The starting design is a 65-residue minibinder of two helices, and its target is a response regulator from Chryseobacterium, or possibly one domain of that protein. Every structure here is computed, and every effect on binding is a prediction rather than a measurement.

Target sequence: MNKNKIMIFDDNYATFKVLQDILEQENYVVQSQDKNKDAVKQIEQFAPDIVIVDMLNSLSGFGIIKKIREQQTLKKLPVIAVSIDSLKRKEAFEAGADCFIGKPFGLDDLYSTLFSLAHRRASDNC

Starting binder: MSEDEKRLIILVEIEQLLEMYYHLLRRMARRGVGSEIIEQMMEAIEEAMEEVRKEIEEVRRRLRQ

Predicted complex (target, then binder):
Amino acid sequence: MNKNKIMIFDDNYATFKVLQDILEQENYVVQSQDKNKDAVKQIEQFAPDIVIVDMLNSLSGFGIIKKIREQQTLKKLPVIAVSIDSLKRKEAFEAGADCFIGKPFGLDDLYSTLFSLAHRRASDNC
Amino acid sequence: MSEDEKRLIILVEIEQLLEMYYHLLRRMARRGVGSEIIEQMMEAIEEAMEEVRKEIEEVRRRLRQ
């Protein structure tokens, strides 16, 4: 199966737009959150293959992840947590993330993580 | 949020943007869009990233105290 749809929850809009362009050049289909809409509803409507949660407030990010895991239909959806605070890695996994990436990250590290999730391969980030 | 916490967030986002633009420039160079301008931009970004990383480390040190 071609796993190429990514939904990103990001509260730094400028950084997201550059990342979106980079990922689209790699043939991903990328959509950002609409802050005026429910997160789970947006995920269900877009039907992403992978979700990235990159919130400046890590508690808000963990909240989104927990909401995703509360939905029976989304329990297996791959989720990458991104944070500037590497000490939050354990908490991200406890919230239900499958992978954790510390900011700043290199694009090769992001690509490797996306590949590992799509092919169920081991990764240091997962 | 403290001033150092706000500063750290901004610095990390700056470095993330620099990483992304460096990636795009390196891709252009690999695709044969080689020029002295691209090389100069990549060098400038490398220098900027080094300075930002030093400032990030200093801010993180203060936050650990």
């Amino acid at each position: 199966m071609n796993k190429n749809k990514i939904m990103i929850f990001d509260d730094n809009y400028a950084t997201f737009k550059v990342l979106q362009d980079i990922l689209e050049q790699e043939n991903y289909v990328v959509q950002s959150q609409d802050k005026n809409k429910d997160a789970v509803k947006q995920i269900e409507q877009f039907a992403p293959d992978i979700v990235i949660v990159d919130m400046l407030n890590s508690l808000s990010g963990f909240g989104i992840i927990k909401k995703i895991r509360e939905q029976q239909t989304l329990k297996k959806l791959p989720v990458i947590a991104v944070s500037i605070d590497s000490l939050k890695r354990k908490e991200a996994f406890e919230a239900g993330a499958d992978c954790f990436i510390g900011k700043p990250f290199g694009l090769d590290d992001l690509y490797s993580t996306l590949f590992s999730l799509a092919h169920r391969r081991a990764s240091d980030n997962c | 949020m403290s001033e150092d916490e706000k500063r750290l967030i901004i610095l990390v986002e700056i470095e993330q943007l620099l990483e992304m633009y460096y990636h795009l420039l390196r891709r252009m160079a690999r695709r044969g869009v080689g020029s002295e301008i691209i090389e100069q931009m990549m060098e400038a970004i490398e220098e900027a990233m080094e300075e930002v990383r030093k400032e990030i480390e200093e801010v993180r040190r203060r936050l650990r105290q």

The binder's first helix makes nearly all the contacts. Its early turns lie against the target's loop residues Ile84, Lys103, Pro104 and Phe105, while its later turns follow a target helix bearing Thr15, Val18, Leu19 and Ile22. Each design is made from, and compared with, the best one so far, called the parent sequence.

Leu8→Ala, Glu13→Met and Glu15→Phe versus the parent sequence: a large predicted advantage to the parent. Ala8 no longer reaches target Ile84, and Met13 gives up glutamate's salt bridge to target Lys103 and its hydrogen bonds to target Asn12 and Thr15. The binder settles differently, with Met13 on target Pro104 and Phe15 on target Ala14, Thr15 and Val18. Losing polar contacts that fix the helix's orientation may explain the shift.

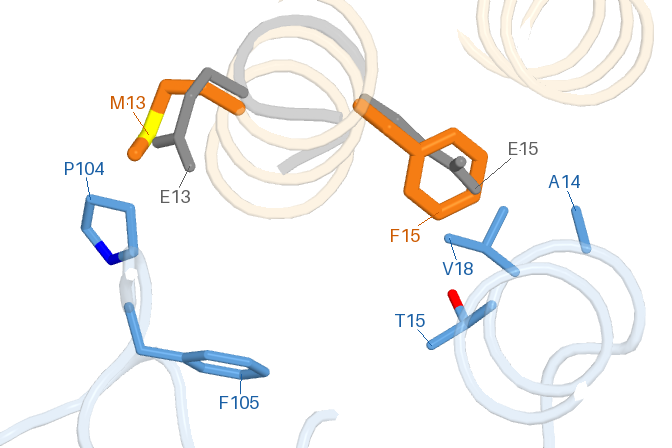
Glu13→Met and Glu15→Phe near target Ala14, Thr15, Val18 and Pro104, with the old binder laid onto the new pose, old side chains gray, new ones orange and target residues blue. Here and below, any dashes link polar atoms that lie close in one sampled model; a bond that most other predictions lack is treated as absent in the text.

When Val12→Ile, Gln16→Tyr and Arg27→His are modeled, the complex is greatly destabilized, and the binder has no reliable placement. In the parent, Gln16 hydrogen-bonds to the backbone of target Phe105, and Arg27 forms a salt bridge with target Glu26. Tyrosine is probably too bulky to copy the first interaction, and histidine is too short and too seldom charged for the second.

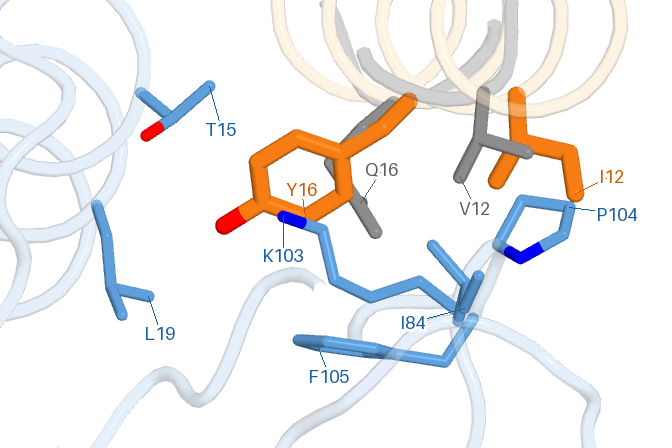
Gln16→Tyr and Val12→Ile near target Ile84, Lys103, Pro104 and Phe105.

Val12→Tyr, Glu13→Leu and His23→Ile yield a binder predicted to grip far less firmly, with its position uncertain. Tyrosine may crowd the spot valine fills between target Ile84 and Lys103. Leucine cannot pair with that lysine's charge, and isoleucine lacks the ring His23 lays against target Ile22, Leu107 and Tyr111.

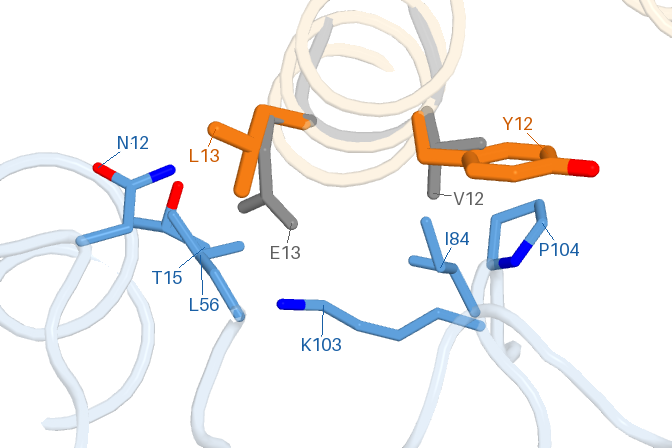
Val12→Tyr and Glu13→Leu, laid onto the parent's pose, near target Asn12, Thr15, Ile84 and Lys103.

Relative to the parent, Gln16→Ala, Glu19→Asp and Tyr21→Gln sharply weaken the predicted association. No dependable arrangement emerges. Glu19 only grazes the target and Tyr21 rests on target Val18, so the likeliest cost is at position 16, where alanine has no amide to offer the target's backbone.

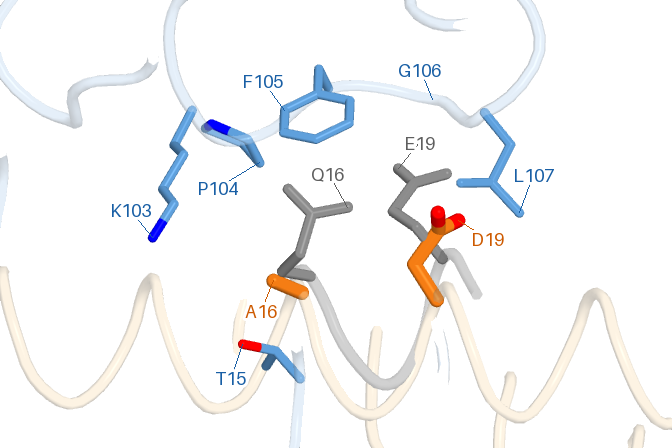
Gln16→Ala and Glu19→Asp beside the target's Lys103 to Leu107.

His23→Leu, Leu24→Met and Arg27→Ile are expected to make a much looser binder, and its docking is unresolved. Methionine might still cover target Ile22 as Leu24 does, but the other replacements cannot form the parent's polar links to target Gln25, Glu26 and Tyr111.

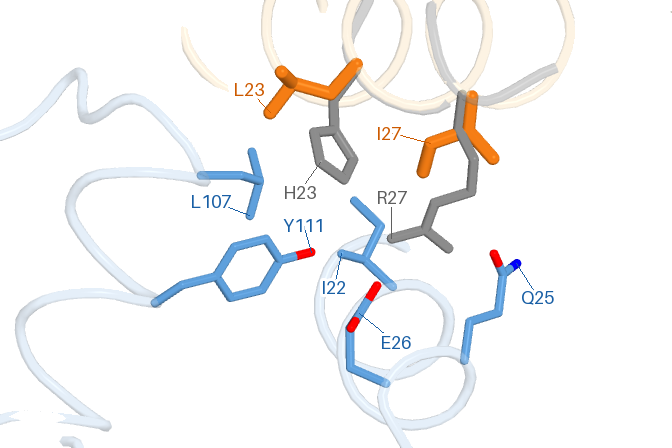
His23→Leu and Arg27→Ile, laid onto the parent's pose, near target Ile22, Gln25, Glu26 and Tyr111.

With Leu8→Ile, Leu17→Ile and Glu19→Asp, the predicted advantage goes to the parent. Ile8 slips off target Ile84, Ile17 trades target Val18 for Ala14, and Asp19 stays marginal. Binder Arg27 also loses its hydrogen bond to target Tyr111. Isoleucine branches closer to the backbone than leucine does, so it may fit these spots less well despite being equally large.

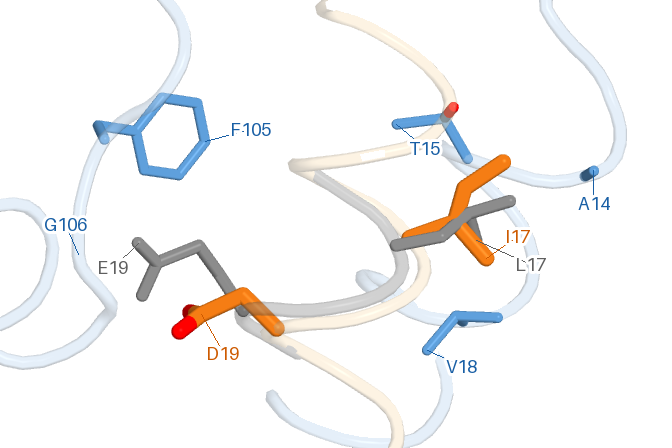
Leu17→Ile and Glu19→Asp near target Ala14, Thr15, Val18 and Phe105.

Modeling Glu13→Ile, Glu15→Lys and Gln16→Arg strongly destabilizes the complex and leaves no trustworthy binding mode. The edits remove the acid paired with target Lys103 and replace both residues resting on target Pro104 with positive ones, which that lysine may repel.

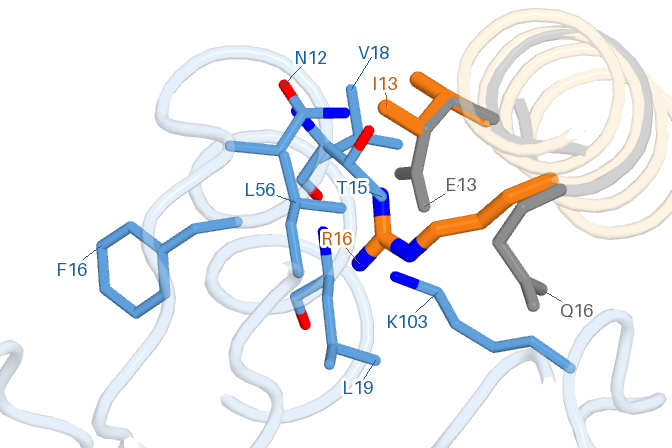
Glu13→Ile and Gln16→Arg, laid onto the parent's pose, near target Asn12, Thr15, Leu56 and Lys103.

Glu19→Ile, Met20→Leu and His23→Phe yield a binder predicted to grip more firmly. Ile19 rests on target Pro104, whereas glutamate only brushed Phe105 and Leu107. Leu20 lets go of target Thr15 but keeps Val18, Leu19 and Ile22, and Phe23 covers target Ile22 and Leu107. Both position 23 and Arg27 lose their hydrogen bonds to target Tyr111, so a better match to this greasy surface seems to outweigh them. No edit can be credited alone, and all three enter the parent sequence.

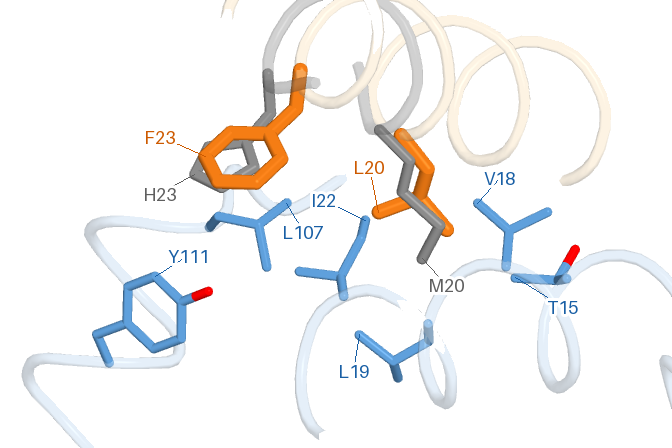
Met20→Leu and His23→Phe near target Val18, Leu19, Ile22, Leu107 and Tyr111.

Relative to this new parent, Gln16→Leu, Leu24→Tyr and Arg27→His greatly weaken the modeled association, and the binder's location is unclear. Leucine is close to glutamine in size but cannot hydrogen-bond to target Phe105. The other edits alter the residues lying on target Ile22 and Gln25.

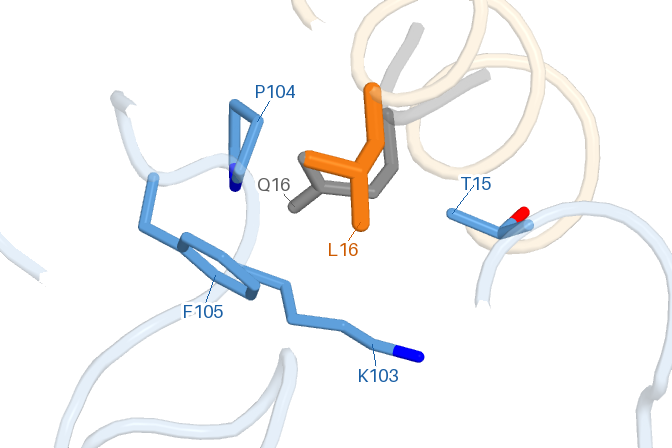
Gln16→Leu near target Thr15, Lys103, Pro104 and Phe105.

Val12→Ile, Gln16→Leu and Leu24→Asn likely make a far looser binder, with no convincing predicted fit. The hydrogen bond to the target's Phe105 backbone is again impossible, and small, polar asparagine is probably a poor cover for target Ile22.

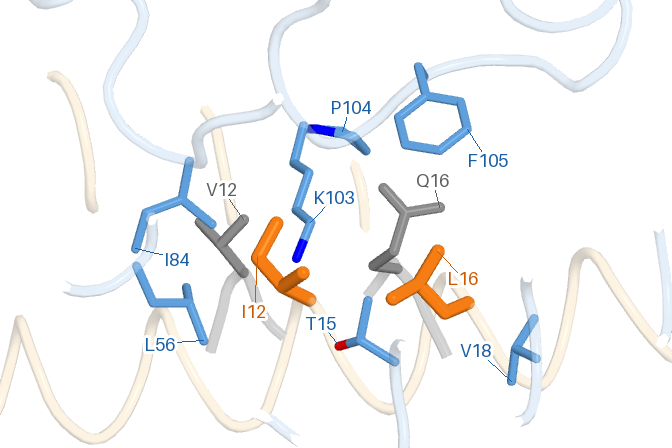
Gln16→Leu and Val12→Ile near target Ile84, Lys103, Pro104 and Phe105.

Leu8→Ala, Leu17→Phe and Tyr21→Phe versus the parent: roughly a predicted tie. Ala8 releases target Ile84, Phe17 adds target Ala14 to its contact with Val18, and Phe21 only skims Val18. Elsewhere, binder Leu20 reaches target Leu107 and Arg31 hydrogen-bonds to target Gln25, while Glu13, Gln16 and Leu24 each lose some packing. The changes appear to cancel, and the parent stays. Leu8 looks dispensable, at least in this setting.

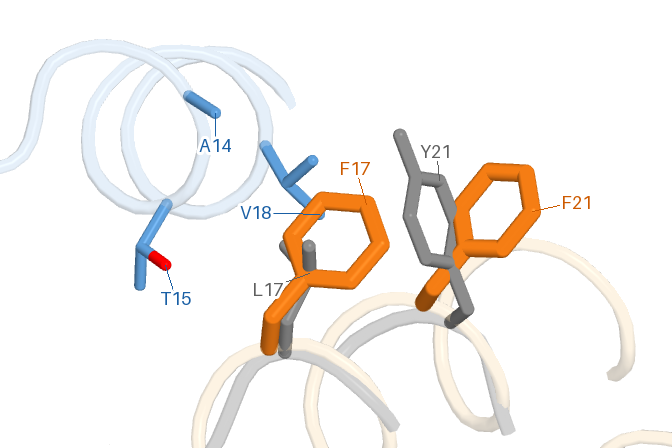
Leu17→Phe and Tyr21→Phe near target Ala14, Thr15 and Val18.

When Glu15→Val, Gln16→Asp and Leu17→Gln are modeled, the complex is severely destabilized and has no well-defined geometry. Aspartate is shorter than Gln16 and cannot donate a hydrogen bond to the target's backbone. Gln17 also puts a polar group where leucine meets target Val18.

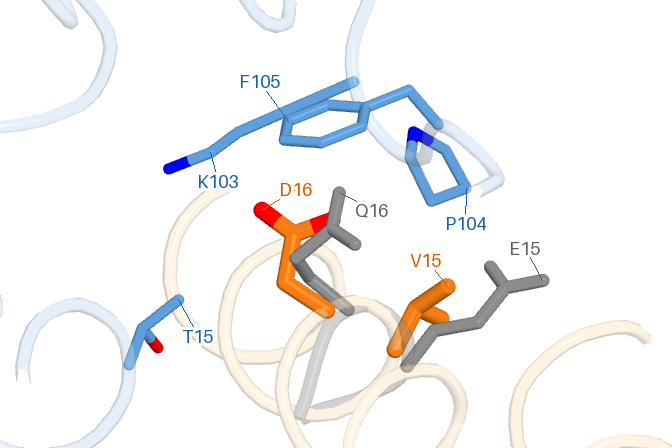
Gln16→Asp and Glu15→Val, laid onto the parent's pose, near target Lys103, Pro104 and Phe105.

Glu13→Met, Glu15→Gln and Leu20→Phe yield a binder expected to grip less firmly. Gln15 still lies on target Pro104, and Phe20 spreads farther than leucine, adding target Thr15, Phe105 and Leu107. Met13 touches target Asn12 but forfeits the hydrogen bonds and the salt bridge to target Lys103. Broader packing, and relief from the nearby like charge of target Asp54, apparently do not repay that loss, though the ring could also be a tight fit.

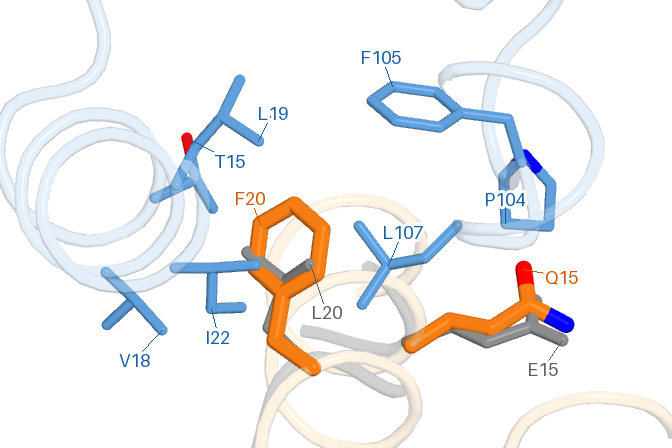
Leu20→Phe and Glu15→Gln near target Val18, Leu19, Ile22, Pro104, Phe105 and Leu107.

Relative to the parent, Glu13→Ile, Leu17→Met and Phe23→Ile weaken the predicted association drastically, leaving the binder without a credible position. The partner for target Lys103 is gone again, and isoleucine offers target Ile22 and Leu107 less surface than a ring. Either could be responsible, and the part played by Met17 is unknown.

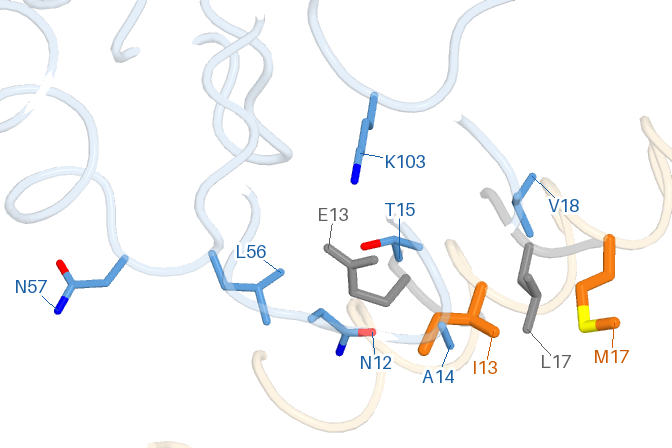
Glu13→Ile and Leu17→Met near target Asn12, Thr15, Val18 and Lys103.

Val12→Ile, Leu24→Arg and Met42→Leu are predicted to make the binder neither appreciably tighter nor looser. Ile12 keeps valine's contacts with target Ile84 and Lys103, and position 42 is away from the interface. Arg24 still lies on target Ile22 and adds a salt bridge to target Asp21. Binder Leu20 gains target Leu107, but Gln16 and Ile19 lose their packing on target Pro104, perhaps offsetting the gains. The parent is kept.

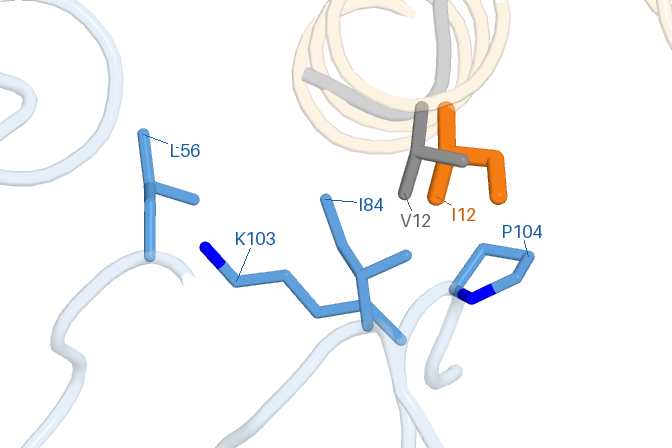
Val12→Ile near target Leu56, Ile84, Lys103 and Pro104.

Val12→Ala, Leu20→Val and Arg27→Gln versus the parent: a wide predicted margin for the parent, with the variant's placement in doubt. All three side chains shrink, plausibly leaving gaps at target Ile84, at the Val18, Leu19 and Ile22 patch, and at Gln25.

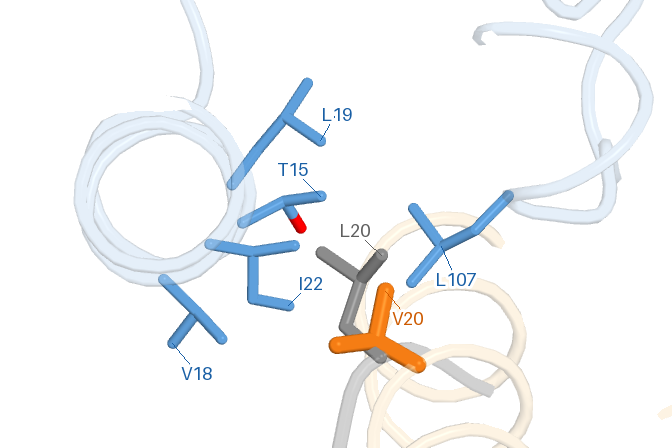
Leu20→Val near target Val18, Leu19, Ile22 and Leu107.

When Val12→Ile, Tyr21→Lys and Leu24→Arg are modeled, the complex is stabilized. Ile12 holds target Ile84 and Lys103, and Lys21 lies on target Val18 as tyrosine did. Arg24 moves from target Ile22 to Val18 and pairs with Asp21. Binder Glu13 trades packing on target Asn12 for Ile84, while Leu17 gains target Ala14 and Leu20 gains Leu107.

The same edits at 12 and 24 only tied when combined with Met42→Leu, but here the packing on target Pro104 survives. Lys21 may help by adding positive charge near an acidic stretch of the target, although it forms no salt bridge and is never tested alone. All three edits are carried forward.

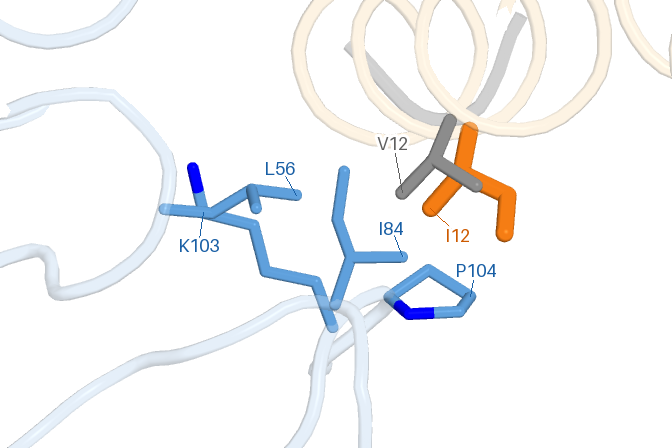
Val12→Ile beside target Leu56, Ile84, Lys103 and Pro104.

Glu3→Pro, Arg31→Gln and Ser35→Pro yield a binder predicted to grip about as firmly as the parent. Positions 3 and 35 make no lasting contact before or after, and Gln31 gives up only a glancing touch on target Gln25. The edits are not kept.

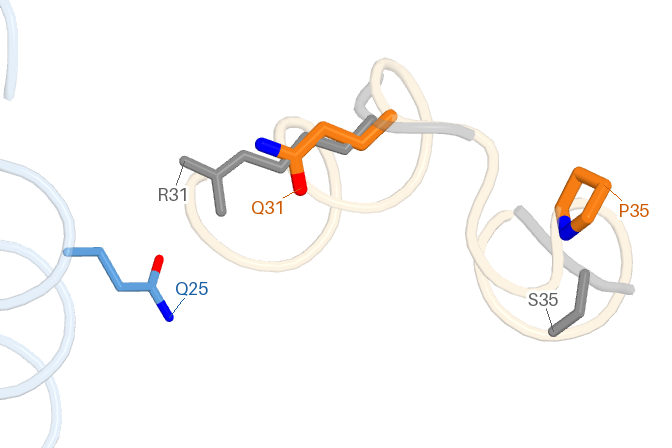
Arg31→Gln and Ser35→Pro, shown with target Gln25.

The best design overall carries Val12→Ile, Glu19→Ile, Met20→Leu, Tyr21→Lys, His23→Phe and Leu24→Arg. It is predicted to bind far better than the starting design, and its interface is modeled with confidence.

Final binder: MSEDEKRLIILIEIEQLLILKYFRLRRMARRGVGSEIIEQMMEAIEEAMEEVRKEIEEVRRRLRQ

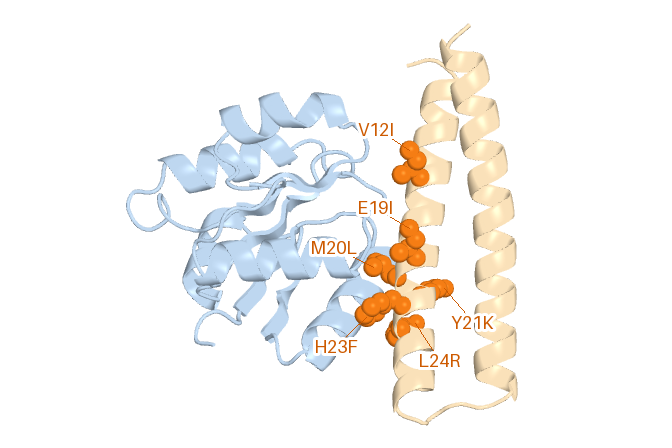
The whole final complex, with the target pale blue, the binder pale orange and side chains that differ from the start as orange spheres.

For this target, the predictions favor a helix with a hydrophobic center and well-placed polar anchors. In the center, they favor leucine at binder position 20 against target Val18, Leu19, Ile22 and Leu107, a ring at 23 over target Ile22 and Leu107, and isoleucine at 19 on target Pro104. Toward the target's Ile84 and Lys103, valine or isoleucine suits position 12, with binder Ile9 packing nearby on target Leu56 and Ile84.

The favored anchors are binder Glu13, paired with target Lys103, and Gln16, hydrogen-bonded to the backbone of target Phe105. Farther along, long basic side chains suit the target's acidic edge, with Arg24 meeting Asp21, Arg27 meeting Gln25 and Glu26, and Lys21 alongside.

The predictions disfavor every design that replaces Glu13, Gln16 or Arg27, as well as those with alanine or tyrosine at 12, valine or phenylalanine at 20, or an aliphatic residue at 23. Because the edits always come in groups, these preferences are inferences, best supported at positions 13, 16 and 27, where several different replacements point the same way.